The starting design was a nanobody (VHH) modelled against a DUF2200 family protein from Bacillota.

Target sequence: MTSNERVYNYTFSSIYKNYVNKVERKDKPVEQLDALLKWLTELNDNELAEYKQNNATLREFFEAAPMNPRRKEIKGVVCGVRVEDIEDPLMQEIRYMDKIVDELARGKNFENIFR

Starting design: QVQLQESGGGSVQAGGSLKLSCAASGRTFSFGYMGWFRQAPGQDREFVATINSGGDTDYADSVKGRFTISRDNAKNTGYLQMNSLKPEDTAVYYCAALSEDSTIPFEEDYYWGQGTQVTVSS

Predicted starting complex, target first:
Amino acid sequence: MTSNERVYNYTFSSIYKNYVNKVERKDKPVEQLDALLKWLTELNDNELAEYKQNNATLREFFEAAPMNPRRKEIKGVVCGVRVEDIEDPLMQEIRYMDKIVDELARGKNFENIFR
Amino acid sequence: QVQLQESGGGSVQAGGSLKLSCAASGRTFSFGYMGWFRQAPGQDREFVATINSGGDTDYADSVKGRFTISRDNAKNTGYLQMNSLKPEDTAVYYCAALSEDSTIPFEEDYYWGQGTQVTVSS
Repeated sequence: MTSNERVYNYTFSSIYKNYVNKVERKDKPVEQLDALLKWLTELNDNELAEYKQNNATLREFFEAAPMNPRRKEIKGVVCGVRVEDIEDPLMQEIRYMDKIVDELARGKNFENIFR
Repeated sequence: QVQLQESGGGSVQAGGSLKLSCAASGRTFSFGYMGWFRQAPGQDREFVATINSGGDTDYADSVKGRFTISRDNAKNTGYLQMNSLKPEDTAVYYCAALSEDSTIPFEEDYYWGQGTQVTVSS
């Protein structure tokens, strides 16, 4: 397995723009994306808004955020990777985020994306 | 299964240029992220460049200003223009790609090409 350090150095703001594009392409409201992100990270609106615009890396973002303990109930496969089986703690946090955004984009019932 | 095929490799003298191409074979595959990696003998595969579907690029420090990644979405093809080549650029160059549904370029999720040799002689 190659180093994941490049992933950790992407900024949250750049990944957020990608998420907005993905969910809007599937006709999902950005308000639902933001609600899932707040649930996952336990950030408030002001904190999340700051991260959407600053240069925090994914490492810095996940190190600062409190993180919902129910995120450990997120299970399943994204792009051939089963999120509950990921050993690197930081990579697992990033994959939890990616999984719930993918569920939104794929049309899973919004209330069932929350765990 | 998606398969990626690189082309454009070869031998060139230092200071020269090459342009690599990467095409997806198979049915409908649209690149989300595409990138180039390289591996010199006895070394680990290293990142060279990526480009996302919106055209945003990222480069390794060792190639900034000399290499340019680009893509042609209509042809479902990516390119790496390599200028001012140095002997240390000698490596097998691999194309890597993620589907358009991917938003984070996790390296373990890439589809990989088989590689094309680039040799830069002094």

Residues are numbered sequentially along each chain, without an antibody numbering scheme. The binder's third variable loop, CDR3, supplied most of the interface. Its Phe106 lay against target Val7, Met91, Ile94, Arg95 and Asp98, Ile104 against target Ile15 and Asp98, and Pro105 against target Tyr10. Around this largely nonpolar centre, binder Glu108 and Asp109 formed salt bridges with target Arg95, as did Asp58 in CDR2 with target Arg6.

All structures and binding effects here were computed, and only experiments could confirm them. Each variant was compared with its parent, the best design up to that point.

## Variant 1: positions 105 and 107

The thing to know about Pro105 to Gly with Glu107 to Pro is that the pair weakened predicted binding. In CDR3, Gly105 only grazed target Tyr10, where proline had packed, while Pro107 settled against target Ser3. Despite some gains elsewhere, binder Thr103 lost its backbone hydrogen bond to target Asn18. Glycine may have loosened the loop, although neither substitution was tested alone.

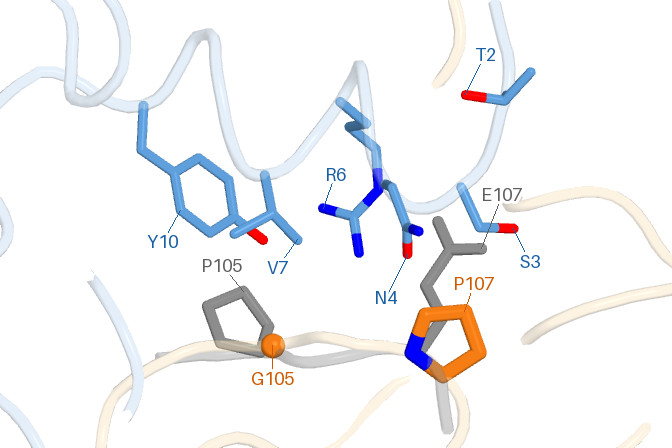
Pro105 to Gly and Glu107 to Pro near target Ser3, Arg6, Val7 and Tyr10, with old side chains gray, new ones orange and target residues blue. Throughout, dashed lines are the polar contacts of just the one model drawn; the text follows the consensus of the predictions, so the two can differ.

## Variant 2: position 106

Within CDR3, changing Phe106 to Asp sharply decreased predicted affinity. The ring had covered target Val7, Met91 and Ile94, and without it the binder could not be placed reliably. A short, charged side chain probably suited neither this greasy patch nor nearby target Asp98.

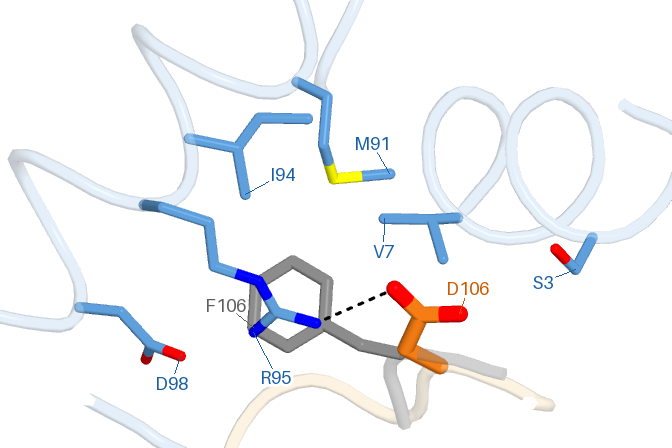
Phe106 to Asp, with target Val7, Met91, Ile94, Arg95 and Asp98.

## Variant 3: positions 99 and 109

When the binder carried Ser99 to Asn and Asp109 to Tyr, its predicted affinity held about steady. Of these CDR3 positions, 99 made no consistent contact either way. Tyr109 gave up the salt bridge to target Arg95 but packed against target Cys79 and Val81 and hydrogen-bonded to the Cys79 backbone, possibly an even trade. The parent was retained.

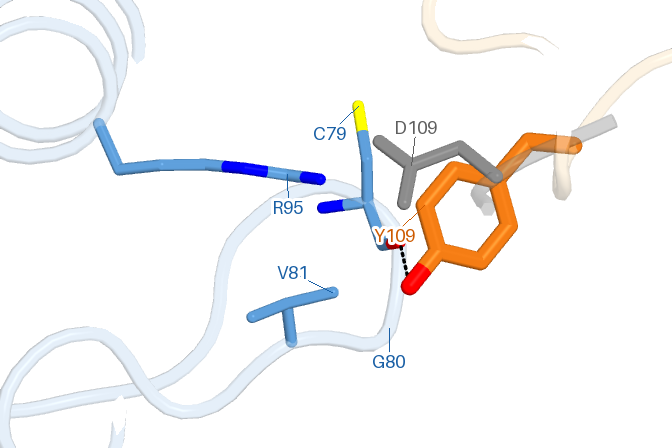
Asp109 to Tyr, with target Cys79, Val81 and Arg95.

## Variant 4: positions 52 and 105

The variant with Asn52 to Tyr and Pro105 to Ile was dropped, with far worse predicted binding. Asn52 in CDR2 had brushed target Asn18, and Pro105 had rested on target Tyr10. No dependable binding arrangement emerged afterwards, so crowding by tyrosine and loss of proline's backbone restraint remained only possibilities.

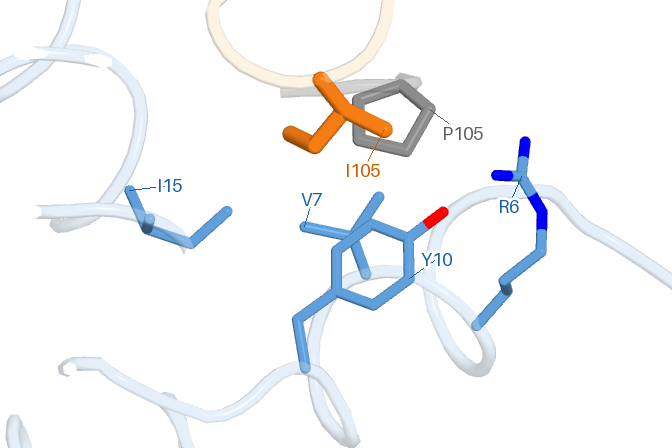
Pro105 to Ile, with target Val7, Tyr10 and Ile15.

## Variant 5: positions 28 and 104

The effect of Thr28 to Asp with Ile104 to Val was improved target engagement in the model. Position 28 in CDR1 had no stable contact before or after. Val104, one carbon smaller, stayed against target Ile15 and packed on target Ile94 in place of Asp98, while binder Glu100 gained packing on target Arg25. Valine may have fitted better, but the pairing left the credit uncertain. Both substitutions were carried forward.

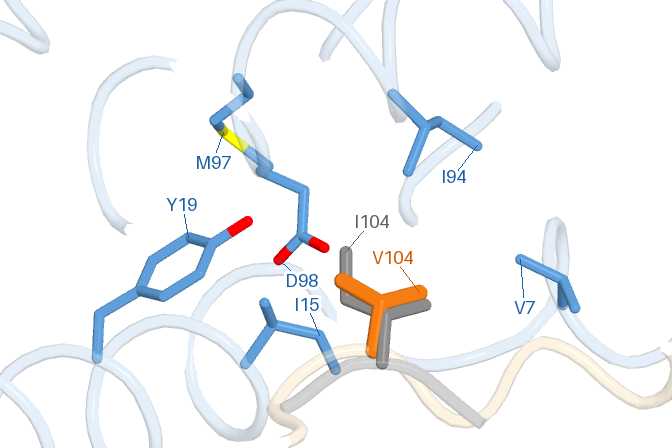
Ile104 to Val among target Ile15, Ile94 and Asp98.

## Variant 6: position 102

The main point about Ser102 to Ala is that it strengthened the predicted interaction. This CDR3 serine had skimmed target Cys79, whereas alanine also lightly touched target Lys22, Val78, Arg95 and Asp98. Binder Ser53 gained hydrogen bonds to target Asn18 and Asn21, and target Arg25 exchanged binder Glu100 and Asp101 for Phe31. Removing a hydroxyl that had no bonding partner on the target may have let the loops resettle. Ala102 joined the parent.

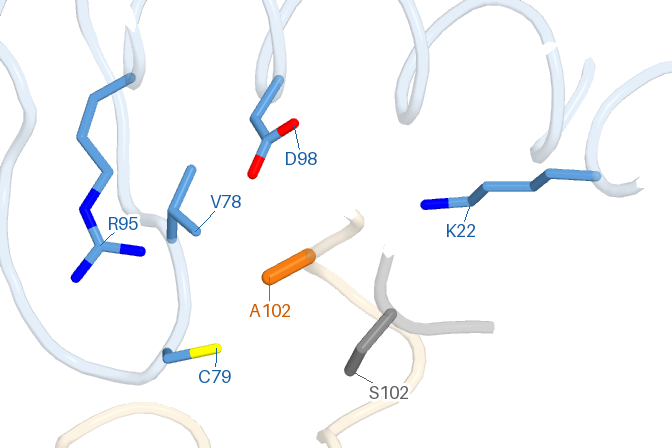
Ser102 to Ala, with target Lys22, Val78, Cys79, Arg95 and Asp98.

## Variant 7: positions 31 and 107

Within the binder, changing Phe31 to Asp and Glu107 to Pro increased predicted affinity. Phe31 in CDR1 had leaned on target Arg25; Asp31 met both that residue and target Lys22, a plausible home for a negative charge. Pro107 made only light contacts and surrendered a salt bridge to target Arg6, while binder Asp58 gained that bridge and a hydrogen bond to target Tyr10. Both substitutions were kept, their separate contributions unresolved.

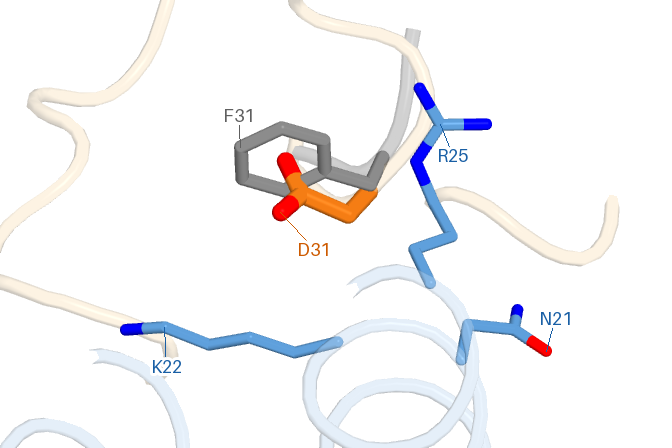
Phe31 to Asp beside target Asn21, Lys22 and Arg25.

## Variant 8: positions 30 and 99

With Ser30 to Arg and Ser99 to Ile, the binder's expected affinity fell. Both larger side chains turned glancing contacts into packing, Arg30 on target Arg25 and Ile99 on target Cys79. However, the two arginines brought positive charges together, and binder Asp101 lost its salt bridge to target Arg106. These electrostatic costs may have outweighed the added packing.

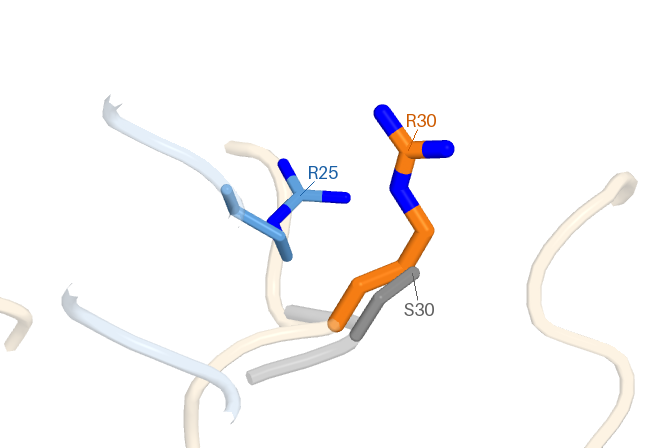
Ser30 to Arg beside target Arg25.

## Variant 9: positions 101 and 104

The variant combining Asp101 to Phe with Val104 to Ile was discarded, its predicted binding far weaker. In CDR3, Phe101 merely packed on target Arg106, giving up a salt bridge there, a hydrogen bond to the target Cys79 backbone and packing on target Val78. Ile104 lacked the contact with target Leu58 and the backbone hydrogen bond to target Asp98 that valine had by then acquired. Either substitution could have been responsible.

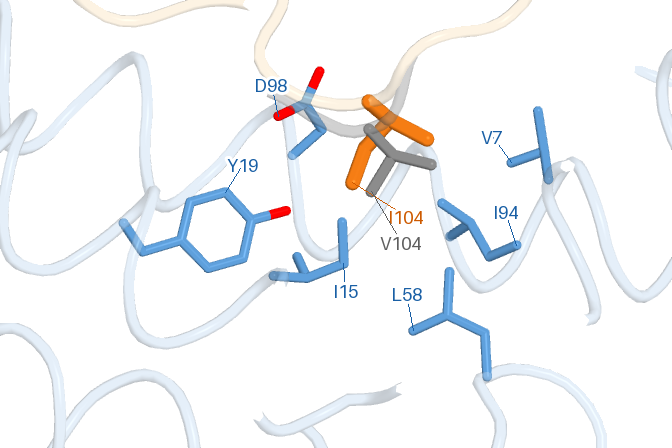
Val104 to Ile among target Ile15, Leu58, Ile94 and Asp98.

## Variant 10: positions 30 and 101

After Ser30 to Asn and Asp101 to Phe, computed target engagement was comparable to that of the parent, which stayed in place. Asn30 sat more closely against target Arg25 than serine had, and Phe101 made the same trade as before. This pointed to Ile104 as the likelier cause of the previous loss, unless Asn30 was masking a cost of Phe101.

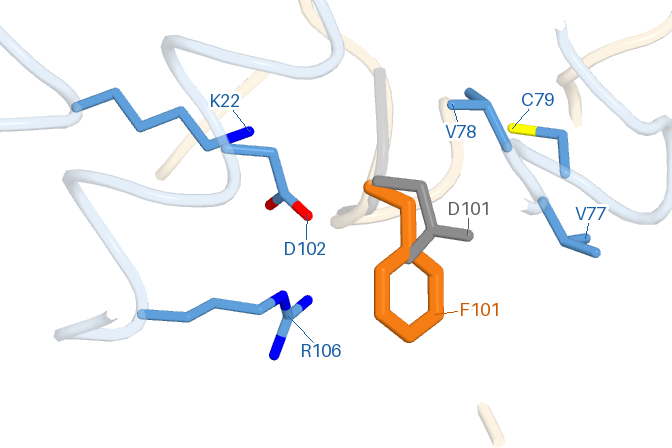
Asp101 to Phe, with target Val78, Cys79, Asp102 and Arg106.

## Variant 11: position 50

The thing to know about Thr50 to Val is that it left the predicted interaction essentially alone. Valine has a methyl where threonine has a hydroxyl, so this CDR2 hydrogen bond to target Tyr10 became a faint touch. The bond apparently added little, perhaps because water could satisfy the same groups. Thr50 stayed.

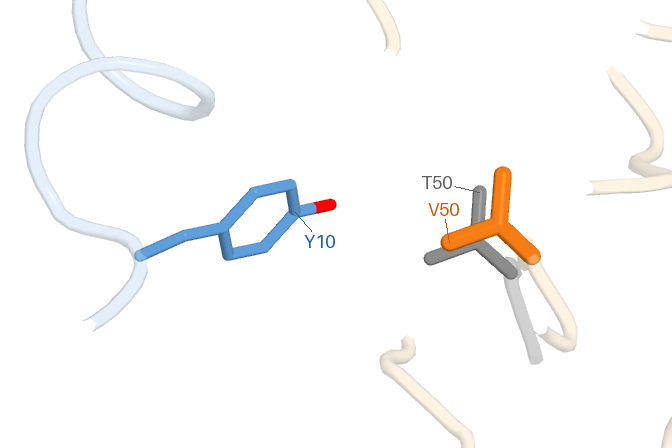
Thr50 to Val beside target Tyr10.

## Variant 12: position 107

Within CDR3, the Pro107 to Ala change decreased predicted affinity. Proline had only grazed target Asn4 and Val7, and alanine just reached target Ser3, so direct contacts explained little. Proline restricts backbone rotation and may have helped hold neighbouring binder Phe106 in position.

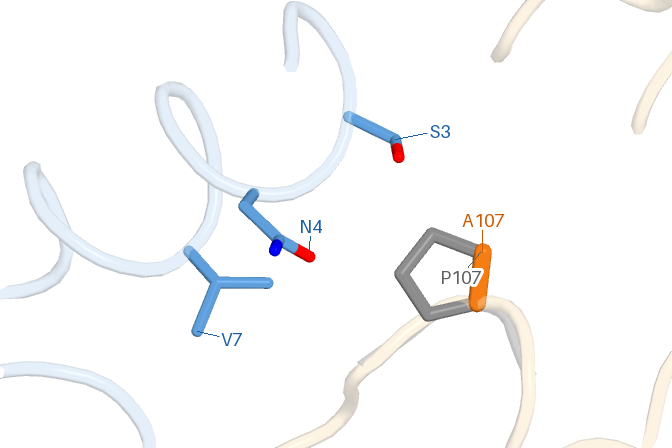
Pro107 to Ala near target Ser3, Asn4 and Val7.

## Variant 13: position 32

When the binder carried Gly32 to Ala, its predicted affinity rose. Neither residue at this CDR1 position touched the target consistently, and binder Tyr33 even lost its hydrogen bond to target Asn18. The contacts did not account for the gain, though alanine may have steadied the loop by limiting its flexibility. Ala32 was carried forward.

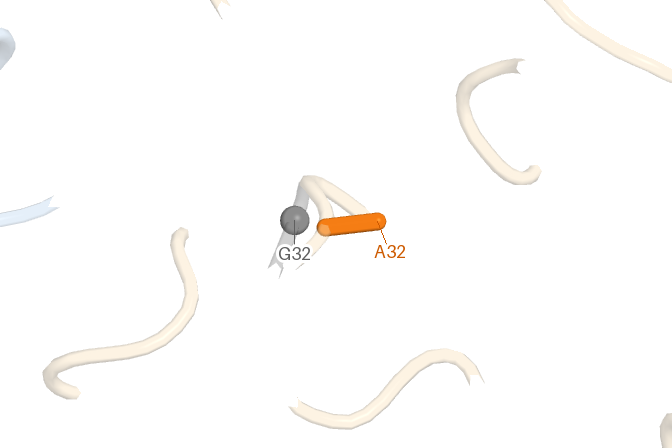
Gly32 to Ala, with no target residue close enough to draw.

## Variant 14: position 30

The Ser30 to Pro variant was set aside because its modelled binding was worse. Serine's light touch on target Arg25 disappeared, along with binder Asp28's salt bridge to that arginine. Target Asn18 lost its hydrogen bonds to binder Ser53, though it gained one to binder Asn52. Here proline may have imposed an unsuitable shape on CDR1.

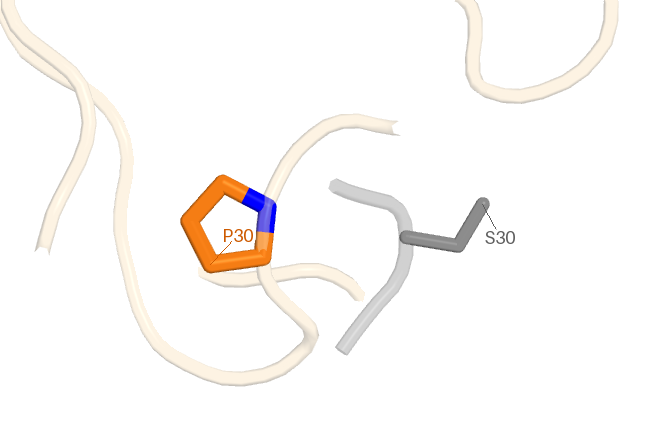
Ser30 to Pro, with the old binder laid onto the new pose and no target residue near enough to draw.

## Variant 15: position 31

The effect of Asp31 to His was reduced target engagement in the prediction. Histidine still lay against target Arg25, but the salt bridges to it from binder positions 31 and 28 were both gone. Since histidine is mostly neutral, this suggested that negative charge mattered here, consistent with the earlier gain when Asp replaced Phe.

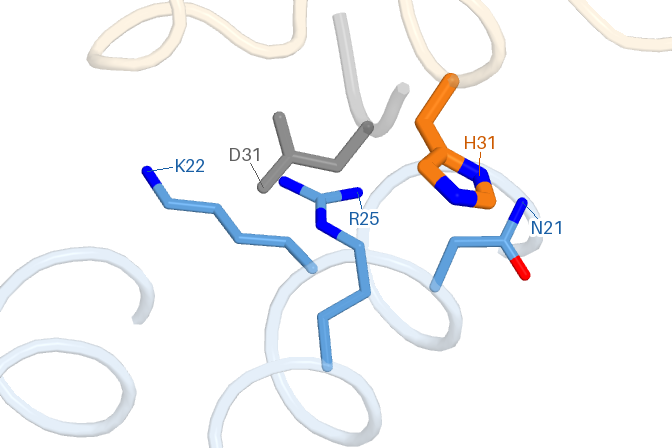
Asp31 to His beside target Asn21, Lys22 and Arg25.

## Variant 16: positions 104 and 109

The main point about Val104 to Lys with Asp109 to Trp is that together they greatly weakened predicted binding. Valine had nestled among target Ile15, Leu58 and Ile94, and aspartate had paired with target Arg95; the variant had no trustworthy placement. Burying lysine's charge seemed the likelier problem, since an aromatic residue at 109 had been tolerated in variant 3.

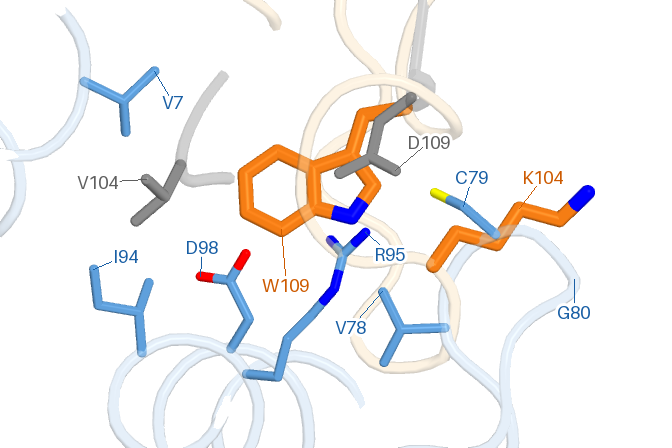
Val104 to Lys and Asp109 to Trp laid onto the parent's pose, with target Cys79, Ile94, Arg95 and Asp98.

## Variant 17: position 105

Within the binder, changing Pro105 to His lowered computed affinity. Histidine only brushed target Tyr10, where proline had packed. Contacts also shifted farther away: CDR3 gained some, but binder Asp28 and Asp31 lost interactions with target Arg25, as did framework Phe47 with target Arg6. Proline probably supplied both fit and loop shape, in keeping with the losses in variants carrying Gly or Ile here.

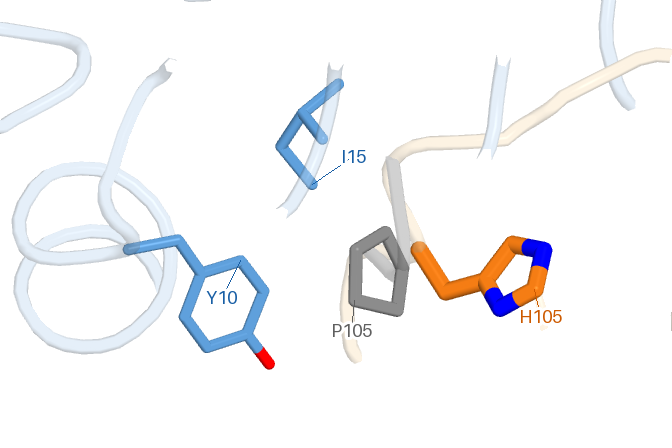
Pro105 to His near target Tyr10 and Ile15.

## Variant 18: position 104

With Val104 to Leu, the binder's predicted affinity fell steeply. Leucine kept contact with target Ile15, Leu58 and Ile94 and reached target Val7, but binder residues 103 and 104 both lost their backbone hydrogen bonds to target Asp98. The longer side chain may have propped the loop away, echoing the bond lost with Ile104.

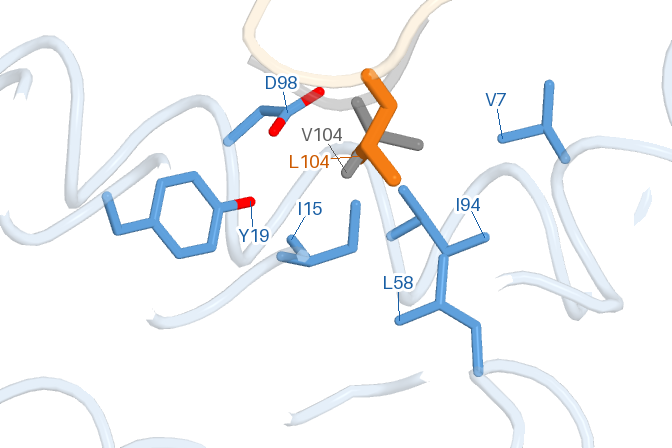
Val104 to Leu among target Val7, Ile15, Leu58, Ile94 and Asp98.

## Variant 19: positions 58 and 101

The variant with Asp58 to Tyr and Asp101 to Arg was dropped for much weaker predicted binding. Tyr58 hydrogen-bonded to target Ser14 and the target Thr11 backbone, but forfeited the salt bridge to target Arg6 and the hydrogen bond to target Tyr10. Arg101 paired with target Asp102 while placing positive charge beside target Arg106, aspartate's former partner. Losing both arginine pairings may have outweighed the new bonds, though the substitutions were not separated.

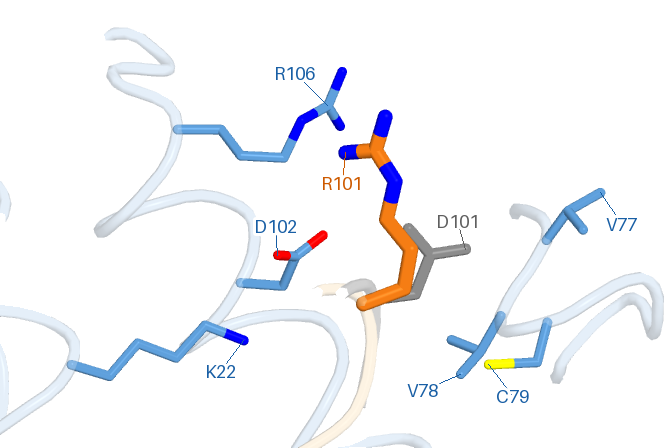
Asp101 to Arg, with target Val78, Cys79, Asp102 and Arg106.

## The final design

The best design was variant 13, predicted to bind far better than the start, with a confidently modelled interface. It carried Thr28 to Asp, Phe31 to Asp, Gly32 to Ala, Ser102 to Ala, Ile104 to Val and Glu107 to Pro.

Final sequence: QVQLQESGGGSVQAGGSLKLSCAASGRDFSDAYMGWFRQAPGQDREFVATINSGGDTDYADSVKGRFTISRDNAKNTGYLQMNSLKPEDTAVYYCAALSEDATVPFPEDYYWGQGTQVTVSS

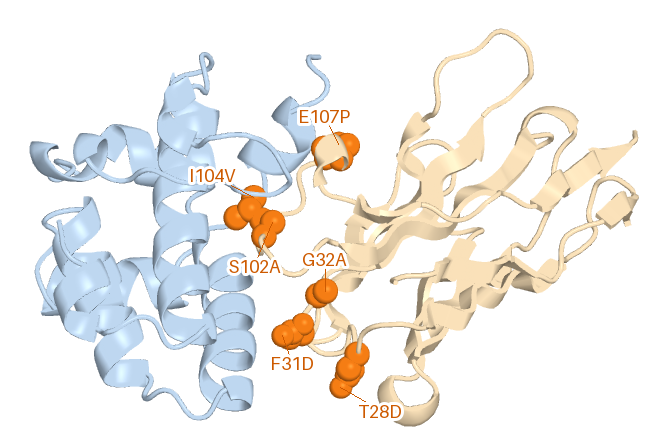
The whole final complex, with the target pale blue, the binder pale orange and side chains that differ from the start as orange spheres.

## What this target wants

The predictions favored a closely fitted, nonpolar CDR3 centre: a compact Val104 among target Ile15, Leu58 and Ile94, Pro105 on target Tyr10, and an aromatic Phe106 over target Val7, Met91 and Ile94, with the loop backbone hydrogen-bonded to target Asp98.

Around that centre they favored acidic residues facing the target's arginines, with binder Asp31 and Asp28 at Arg25 and binder Asp58 at Arg6. The evidence was clearest for Asp31, while binder Asp101, Asp109 and Thr50 appeared more replaceable. Ala32, Ala102 and Pro107 were preferred in the binder despite little direct contact, probably for their effect on loop shape.

The predictions argued against a larger or charged residue at 104, replacing Pro105, an acid at 106, proline at 30, and positive charge beside the target's arginines.